# Residue replacements in a minibinder against an HPt domain-containing protein

The target is the HPt domain-containing protein from Desulfovibrionaceae.

Target sequence: MTGTTTPPPAPSPSVDARPAINAEWLTRMQTEKSAFLGRLFEVFLQDEPARMEALATAVNTRDLKQVAYLAHSLKGAAATMAMERLRDACRGLEFAAKGEGNLGAWLAAVLREADLVFATIRDNIP

Starting binder, 63 residues: MSEAEKNSSDNRFFRRLKALIRGLILGVSDPEIRKRLLKMLDEAEDYEDLEILIKYMEEIAKQ

Modelled complex:
Amino acid sequence: MTGTTTPPPAPSPSVDARPAINAEWLTRMQTEKSAFLGRLFEVFLQDEPARMEALATAVNTRDLKQVAYLAHSLKGAAATMAMERLRDACRGLEFAAKGEGNLGAWLAAVLREADLVFATIRDNIP
Amino acid sequence: MSEAEKNSSDNRFFRRLKALIRGLILGVSDPEIRKRLLKMLDEAEDYEDLEILIKYMEEIAKQ
Repeated sequence: MTGTTTPPPAPSPSVDARPAINAEWLTRMQTEKSAFLGRLFEVFLQDEPARMEALATAVNTRDLKQVAYLAHSLKGAAATMAMERLRDACRGLEFAAKGEGNLGAWLAAVLREADLVFATIRDNIP
Repeated sequence: MSEAEKNSSDNRFFRRLKALIRGLILGVSDPEIRKRLLKMLDEAEDYEDLEILIKYMEEIAKQ
């Protein structure tokens, strides 16, 4: 019998030097579309915790189609708001759900990056 | 329901993001541009479509 090896864990946040939200994008939005940005951040803070719970539930029940769907959807939302680290973590979780990836490690990465985004948003609401 | 609706139909944030973008579009003064943007928004079925719309709006703003 061959032994089981655990896939490597997702990269930790301390390795990625990028900010949670691209700084150039954030500055432009704050300068040019500040009212829109404020409403967008408010809606994101209100809606995304429920999606994170749904994603965690899908991972815990190993509903791979739902994990792939939710990770893909969150990846898209992150991309529209220049949340590059969160987008990359969601891409990793989507890939893990479609193949041989570490769902637990990638879920942990997504949750850590989402928390960093939430903190960044709260620090940037006037 | 379309296949694209199945991919996005449970995403409350996607729908609320479209509503926020609609508010931005309604502030566009040129009625032909506004009408075209509203049509693109109504036809958007995923975040890739929204990215295209947002980039188009940004290009118009540079003019």

Everything said here about structure and binding rests on computational prediction, not on measurement.

1. The baseline is the starting binder. Its Y47, on helix 4, is modelled packing against the target's S73, G76, A77 and T80. The replacement Y47V puts a small, branched aliphatic side chain there. Does Y47V strengthen or weaken the predicted complex with the target?
Result: Weakens it, by prediction. The variant has no reliably placed pose, so its new contacts cannot be read. A likely reason is size: valine is much smaller than tyrosine and covers less of the target's surface. The baseline keeps Y47.

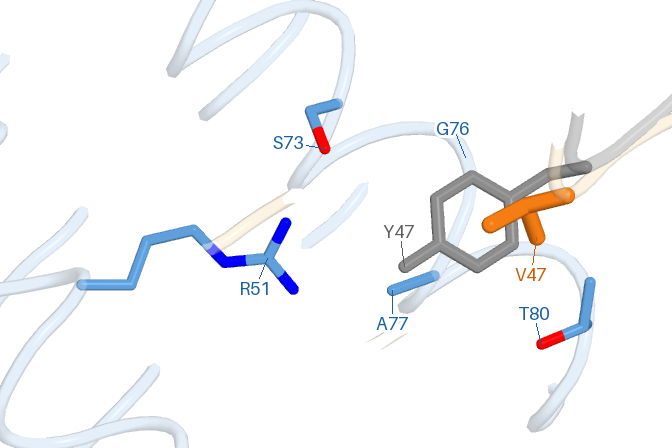
Close-up of Y47V laid onto the earlier design's pose, with the old side chain gray, the new one orange, and target residues R51, S73, G76, A77 and T80 blue. The close-ups each come from a single predicted structure, whose polar contacts are dashed; the text goes by what most predictions agree on, which may be fewer bonds.

2. Two replacements come together: L17F and Y47E. The binder's L17, on helix 2, only grazes the target's L40 and T80, while Y47 packs on S73, G76, A77 and T80. Relative to the baseline, would L17F + Y47E be expected to raise or lower binding to the target?
Result: Lower it, most likely. Again the model does not settle on a dependable arrangement. Glutamate brings a negative charge to a spot where tyrosine had offered a broad aromatic face, which may be part of the trouble, but the pair was tried together and the share of each is unknown. Neither replacement is kept.

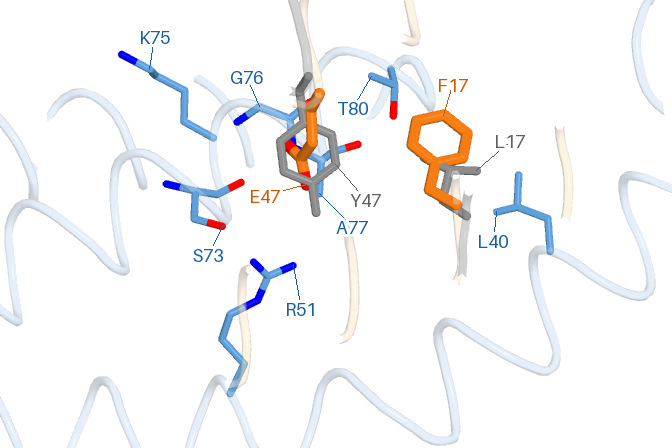
Close-up of L17F + Y47E laid onto the earlier design's pose, with target residues L40, R51, S73, K75, G76, A77 and T80.

3. On helix 2, the binder's R16 packs on the target's V43 and D47, hydrogen-bonds to Q46 and forms a salt bridge with D47. The replacement R16I swaps this long, positively charged side chain for a nonpolar one. With R16I, is predicted binding to the target tightened or loosened?
Result: Loosened, by the look of it. No trustworthy pose emerges for I16. The probable reason is that isoleucine can form neither the salt bridge with D47 nor the hydrogen bond to Q46. R16 stays in the baseline.

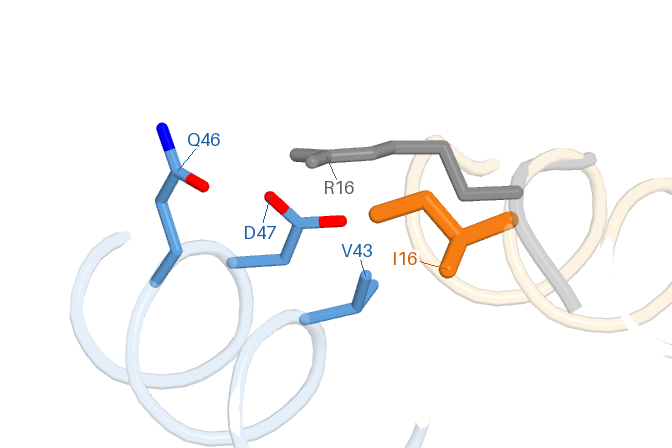
Close-up of R16I laid onto the earlier design's pose, with target residues V43, Q46 and D47.

4. Further along helix 2, the binder's L24 packs on the target's F36. The replacement L24V keeps the side chain nonpolar but shortens it. Does L24V make this binder a better binder, as far as prediction can tell?
Result: No, a worse one is predicted. The placement of V24 is too uncertain for its contacts to be described. Perhaps the shorter side chain covers F36 less well. The baseline keeps L24.

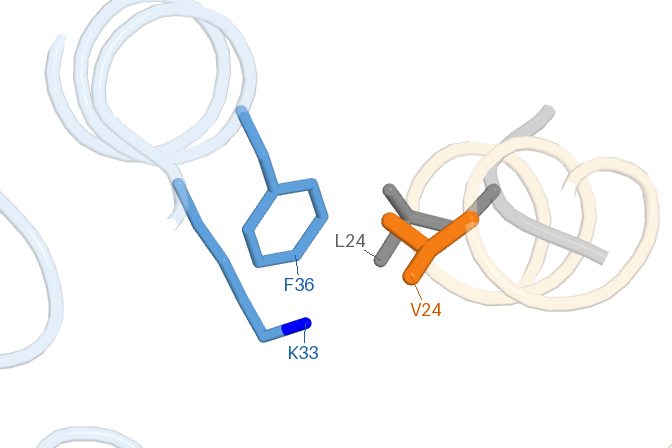
Close-up of L24V, with target residues K33 and F36.

5. The same position is tried with a different chemistry. L24 still packs on the target's F36, and the replacement L24E gives the binder a negatively charged side chain there. Does L24E strengthen or weaken the predicted complex?
Result: Strengthens it, by prediction. E24 is modelled in a salt bridge with the target's K33 while still packing on F36. The likely gain is the pairing of opposite charges, added without giving up the contact with the aromatic ring. L24E is carried forward into the baseline.

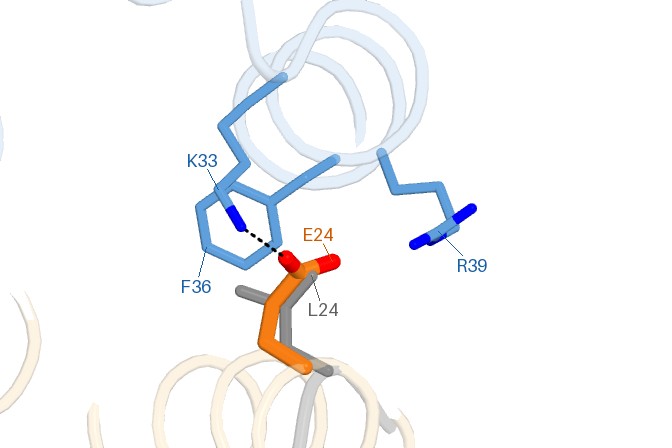
Close-up of L24E, with target residues K33, F36 and R39.

6. Two replacements are combined: E24Y and Y47S. The binder's E24 holds its salt bridge with K33 and packs on F36. Y47 now hydrogen-bonds to the target's R51 as well as packing on S73, G76, A77 and T80. Relative to the baseline, would E24Y + Y47S be expected to raise or lower binding?
Result: Lower it, most likely, and by a large margin. The model gives no secure position for either new side chain. Tyrosine at 24 lacks the charge that paired with K33, and serine at 47 is far smaller than tyrosine; either loss could matter, and the two are not separated. E24 and Y47 both stay.

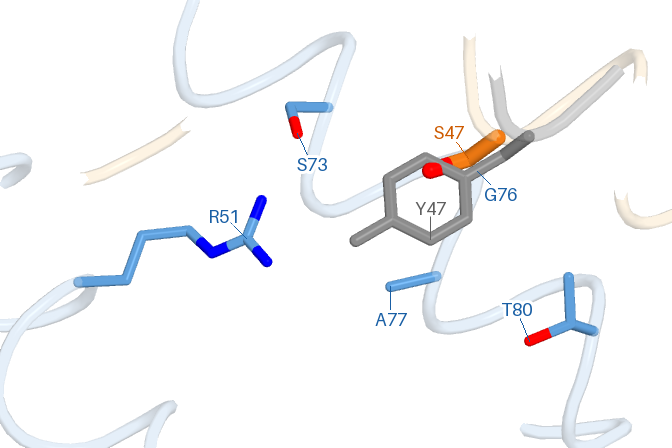
Close-up of Y47S, with target residues R51, S73, G76, A77 and T80.

7. The binder's F13, on helix 2, packs on the target's L40, V43, F44, D47, E48, A77 and M81. E51, on helix 4, lies at the edge of contact with A79 and T80. The replacements are F13Y and E51N. With F13Y + E51N, is predicted binding tightened or loosened?
Result: Loosened, by the look of it. The pose is not dependable, so no new contacts can be named. Tyrosine adds a polar hydroxyl in a largely nonpolar setting, a plausible cost, though E51N may contribute too. Neither is carried forward.

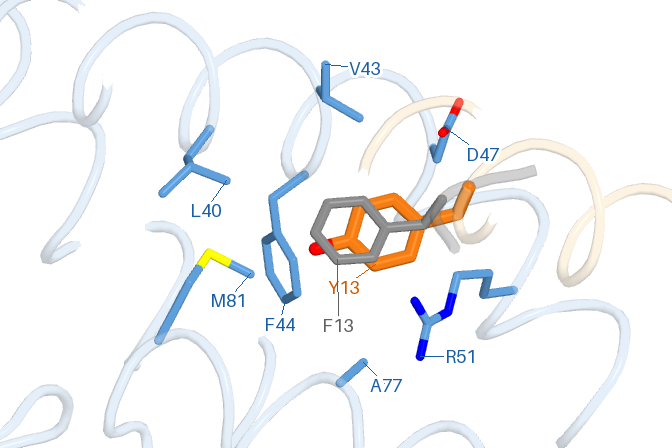
Close-up of F13Y, with target residues L40, V43, F44, D47, R51, A77 and M81.

8. R16 is tested again, with its packing on V43 and D47, its hydrogen bond to Q46 and its salt bridge with D47 all in place. The replacement R16H installs a shorter, aromatic side chain that is mostly uncharged near neutral pH. Does R16H make this binder a better binder, in prediction?
Result: No, a much worse one is predicted. H16 cannot be placed with confidence. As with isoleucine, the likely reason is the loss of arginine's full positive charge and reach beside D47. The baseline keeps R16.

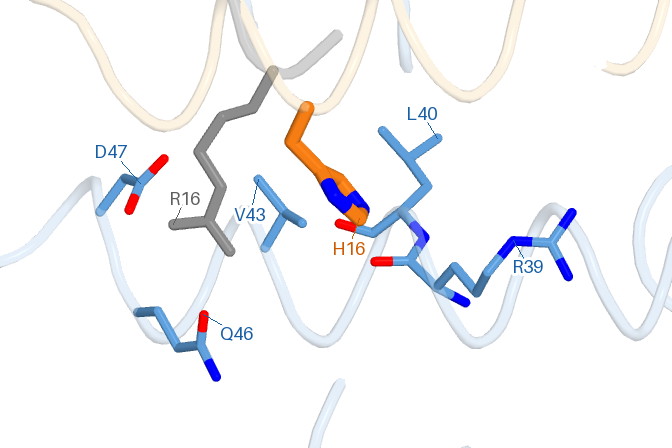
Close-up of R16H laid onto the earlier design's pose, with target residues R39, L40, V43, Q46 and D47.

9. The binder's S9, on helix 1, makes only marginal contact with the target's A50. The replacement S9N substitutes a larger polar side chain. Does S9N strengthen or weaken the predicted complex?
Result: Does neither, by prediction. N9 has no lasting contact with the target. The neighboring D10 gains a salt bridge with R51 and a hydrogen bond to S73, yet the predicted standing barely moves, and the contacts do not explain why. S9N is not carried forward.

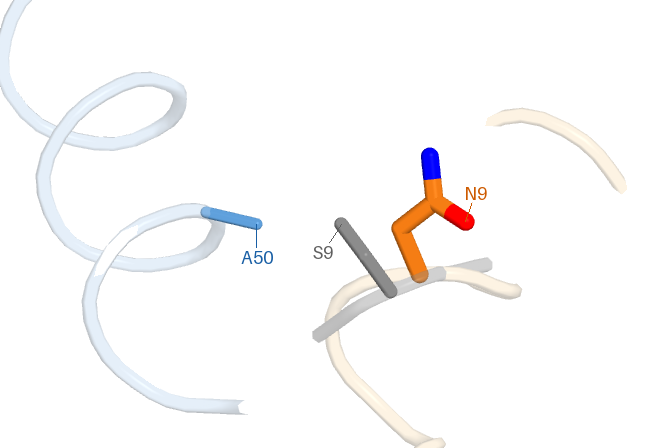
Close-up of S9N, with target residue A50.

10. The binder's N11, in the loop before helix 2, hydrogen-bonds to the target's Y69. The replacement N11D keeps nearly the same size and shape but adds a negative charge. Relative to the baseline, would N11D be expected to raise or lower binding?
Result: Raise it, most likely, and by a large margin. D11 is modelled in a salt bridge with the target's R51, and the binder's N7 now packs on Y69, while Y47 loses its hydrogen bond to R51. The natural inference is that a negative charge suits the neighborhood of R51. N11D joins the baseline.

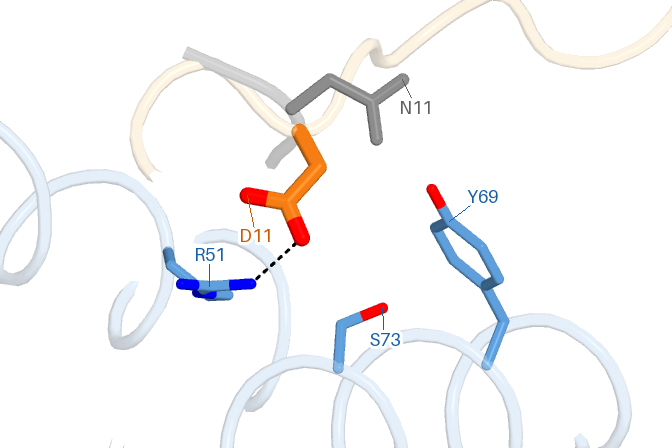
Close-up of N11D, with target residues R51, Y69 and S73.

11. The binder's Y47 packs on S73, G76, A77 and T80. The replacement Y47F removes only the hydroxyl and leaves the aromatic ring. With Y47F, is predicted binding tightened or loosened?
Result: Loosened, by the look of it, and heavily. F47 is modelled packing on the same four target residues, so the contacts do not account for the drop. Since the hydroxyl is all that was removed, it presumably matters in some way the contacts do not show. Y47 stays.

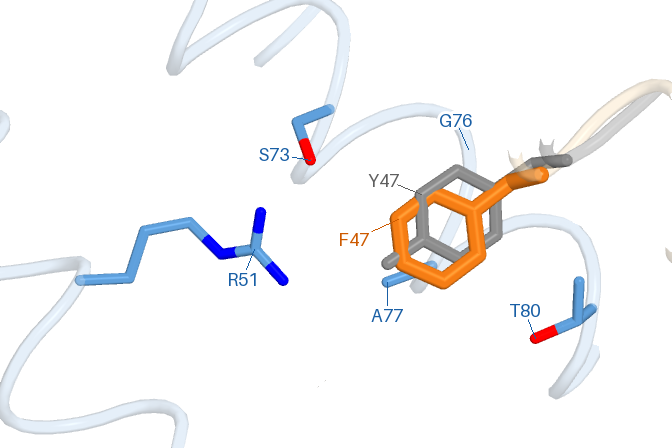
Close-up of Y47F, with target residues R51, S73, G76, A77 and T80.

12. The replacements are S8Y and E48S. The binder's S8, on helix 1, has no stable contact with the target, and E48, on helix 4, comes only marginally near H72. Does S8Y + E48S make this binder a better binder, in prediction?
Result: No, a worse one is predicted. Neither new side chain settles against the target, and N7 no longer packs on Y69. These small changes do not clearly explain the result, and the two replacements cannot be told apart. Both are dropped.

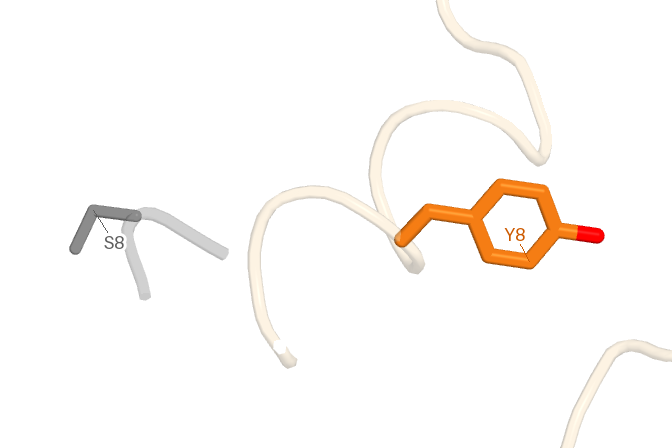
Close-up of S8Y, with the old binder laid onto the new pose and no target residue close enough to be drawn.

13. The replacements are S9A and E51L. The binder's S9 makes no steady contact with the target, and E51 only skims G76, A79 and T80. Does S9A + E51L strengthen or weaken the predicted complex?
Result: Strengthens it, by prediction. L51 now packs on the target's A79, while A9 still touches nothing consistently and N7 loses its packing on Y69. A nonpolar side chain probably suits A79 better than a charged one, though S9A may also have a part. Both replacements enter the baseline.

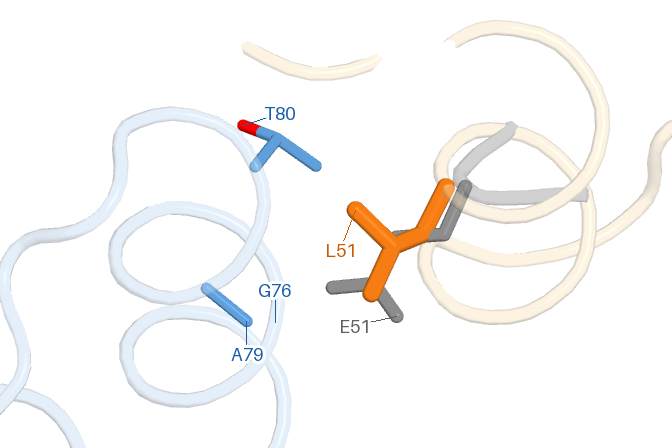
Close-up of E51L, with target residues G76, A79 and T80.

14. The replacements are E58V and K62A, both on helix 4. The binder's E58 forms a salt bridge with the target's R28, while K62 has no settled contact. Relative to the baseline, would E58V + K62A be expected to raise or lower binding?
Result: Raise it, most likely. V58 packs on R28, M29 and E32, and A62 lightly touches R28 and E32. Elsewhere, the binder's I21 and I54 gain packing on F36, and L51 on T80. The wider packing may outweigh the lost salt bridge, but the two replacements are not separated. Both are carried forward.

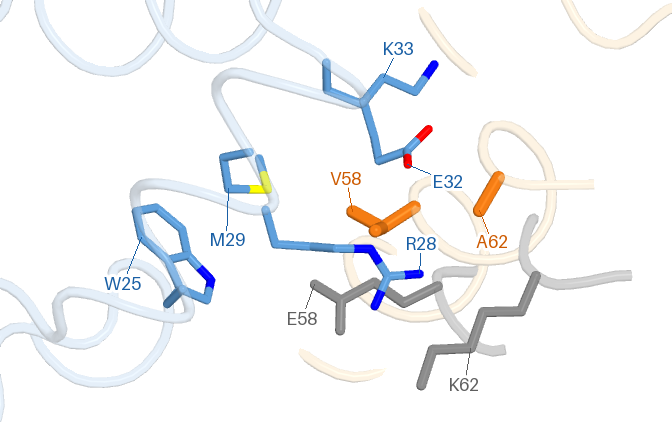
Close-up of E58V + K62A, with target residues W25, R28, M29, E32 and K33.

15. The binder's E24 now forms salt bridges with both K33 and R39 and packs on F36. The replacement E24Q keeps a similar size but removes the charge. With E24Q, is predicted binding tightened or loosened?
Result: Loosened, by the look of it. Q24 hydrogen-bonds to K33 and still packs on F36, but the salt bridges are gone. I54 loses its packing on F36, and V58 its packing on M29 and E32. The likely cause is the missing negative charge between two positive target residues. E24 stays.

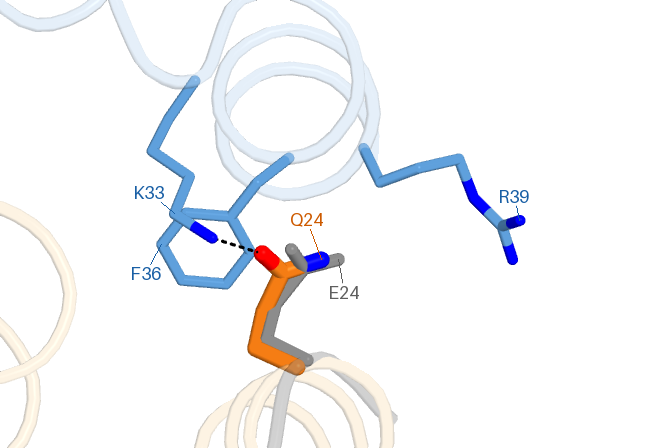
Close-up of E24Q, with target residues K33, F36 and R39.

16. The replacements D11N and A62K return two positions to their starting residues. The binder's D11 has a salt bridge with R51 and a hydrogen bond to S73; A62 lightly touches R28 and E32. Does D11N + A62K make this binder a better binder, in prediction?
Result: No, a worse one is predicted. N11 only brushes Y69, and K62 packs on E32 but brings its positive charge close to that of R28. R16 also loses its packing on D47. Losing the charge at 11 is a likely contributor, given trial 10; the part played by A62K is uncertain. The baseline keeps D11 and A62.

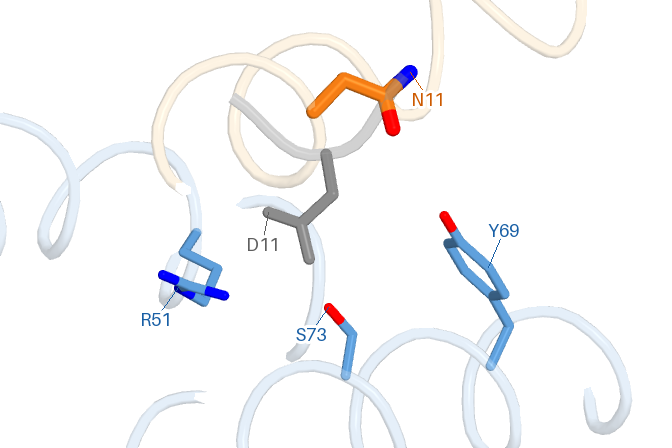
Close-up of D11N, with target residues R51, Y69 and S73.

17. The binder's N7, on helix 1, packs on the target's Y69 and hydrogen-bonds to it through its backbone. The replacement N7W introduces a large aromatic side chain. Does N7W strengthen or weaken the predicted complex?
Result: Does neither, by prediction. W7 packs on Y69 and H72, but the backbone hydrogen bond is no longer seen. The added packing may simply offset that loss. N7 remains.

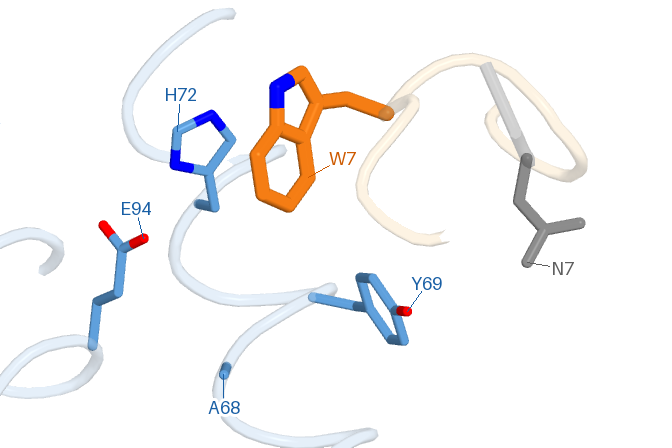
Close-up of N7W, with the old binder laid onto the new pose and target residues A68, Y69, H72 and E94.

The best design is therefore the baseline set in trial 14, which carries L24E, N11D, S9A, E51L, E58V and K62A. It is predicted to bind far better than the starting binder, and its modelled interface is confident.

Final binder: MSEAEKNSADDRFFRRLKALIRGEILGVSDPEIRKRLLKMLDEAEDYEDLLILIKYMVEIAAQ

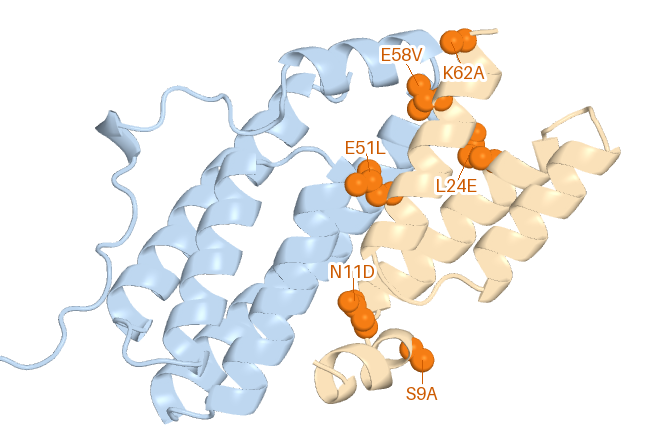
The whole final complex, with the target pale blue, the binder pale orange, and the side chains that differ from the start shown as orange spheres.

## What this target wants from a binder

The predictions favor matching charge at three places. Position 24 wants glutamate, facing the target's K33 and R39 while resting on F36; valine and glutamine each fared worse alone, and tyrosine did so in a pair. Position 11 wants aspartate near R51, not asparagine. Position 16 wants arginine beside D47 and Q46; isoleucine and histidine both fell short.

Position 47 wants tyrosine against S73, G76, A77 and T80. Valine and phenylalanine each lowered the prediction alone, so neither a small nonpolar side chain nor a bare aromatic ring suffices, and glutamate and serine failed in pairs. Position 13 appears to want phenylalanine in its largely nonpolar pocket, though tyrosine was tried only alongside another change.

Along helix 4, nonpolar side chains look favorable: leucine at 51 near A79 and T80, and valine at 58 over R28, M29 and E32. Alanine at 62 may help by keeping lysine away from R28. These three rest on paired replacements, so their separate worth is open. Positions 7 and 9 look tolerant, since N7W and S9N changed little.

What to avoid, then, is removing the charges that face K33, R39, R51 and D47, trimming the tyrosine at 47, or judging a replacement by its contacts alone: phenylalanine at 47 kept every packing contact and was still predicted to bind far worse.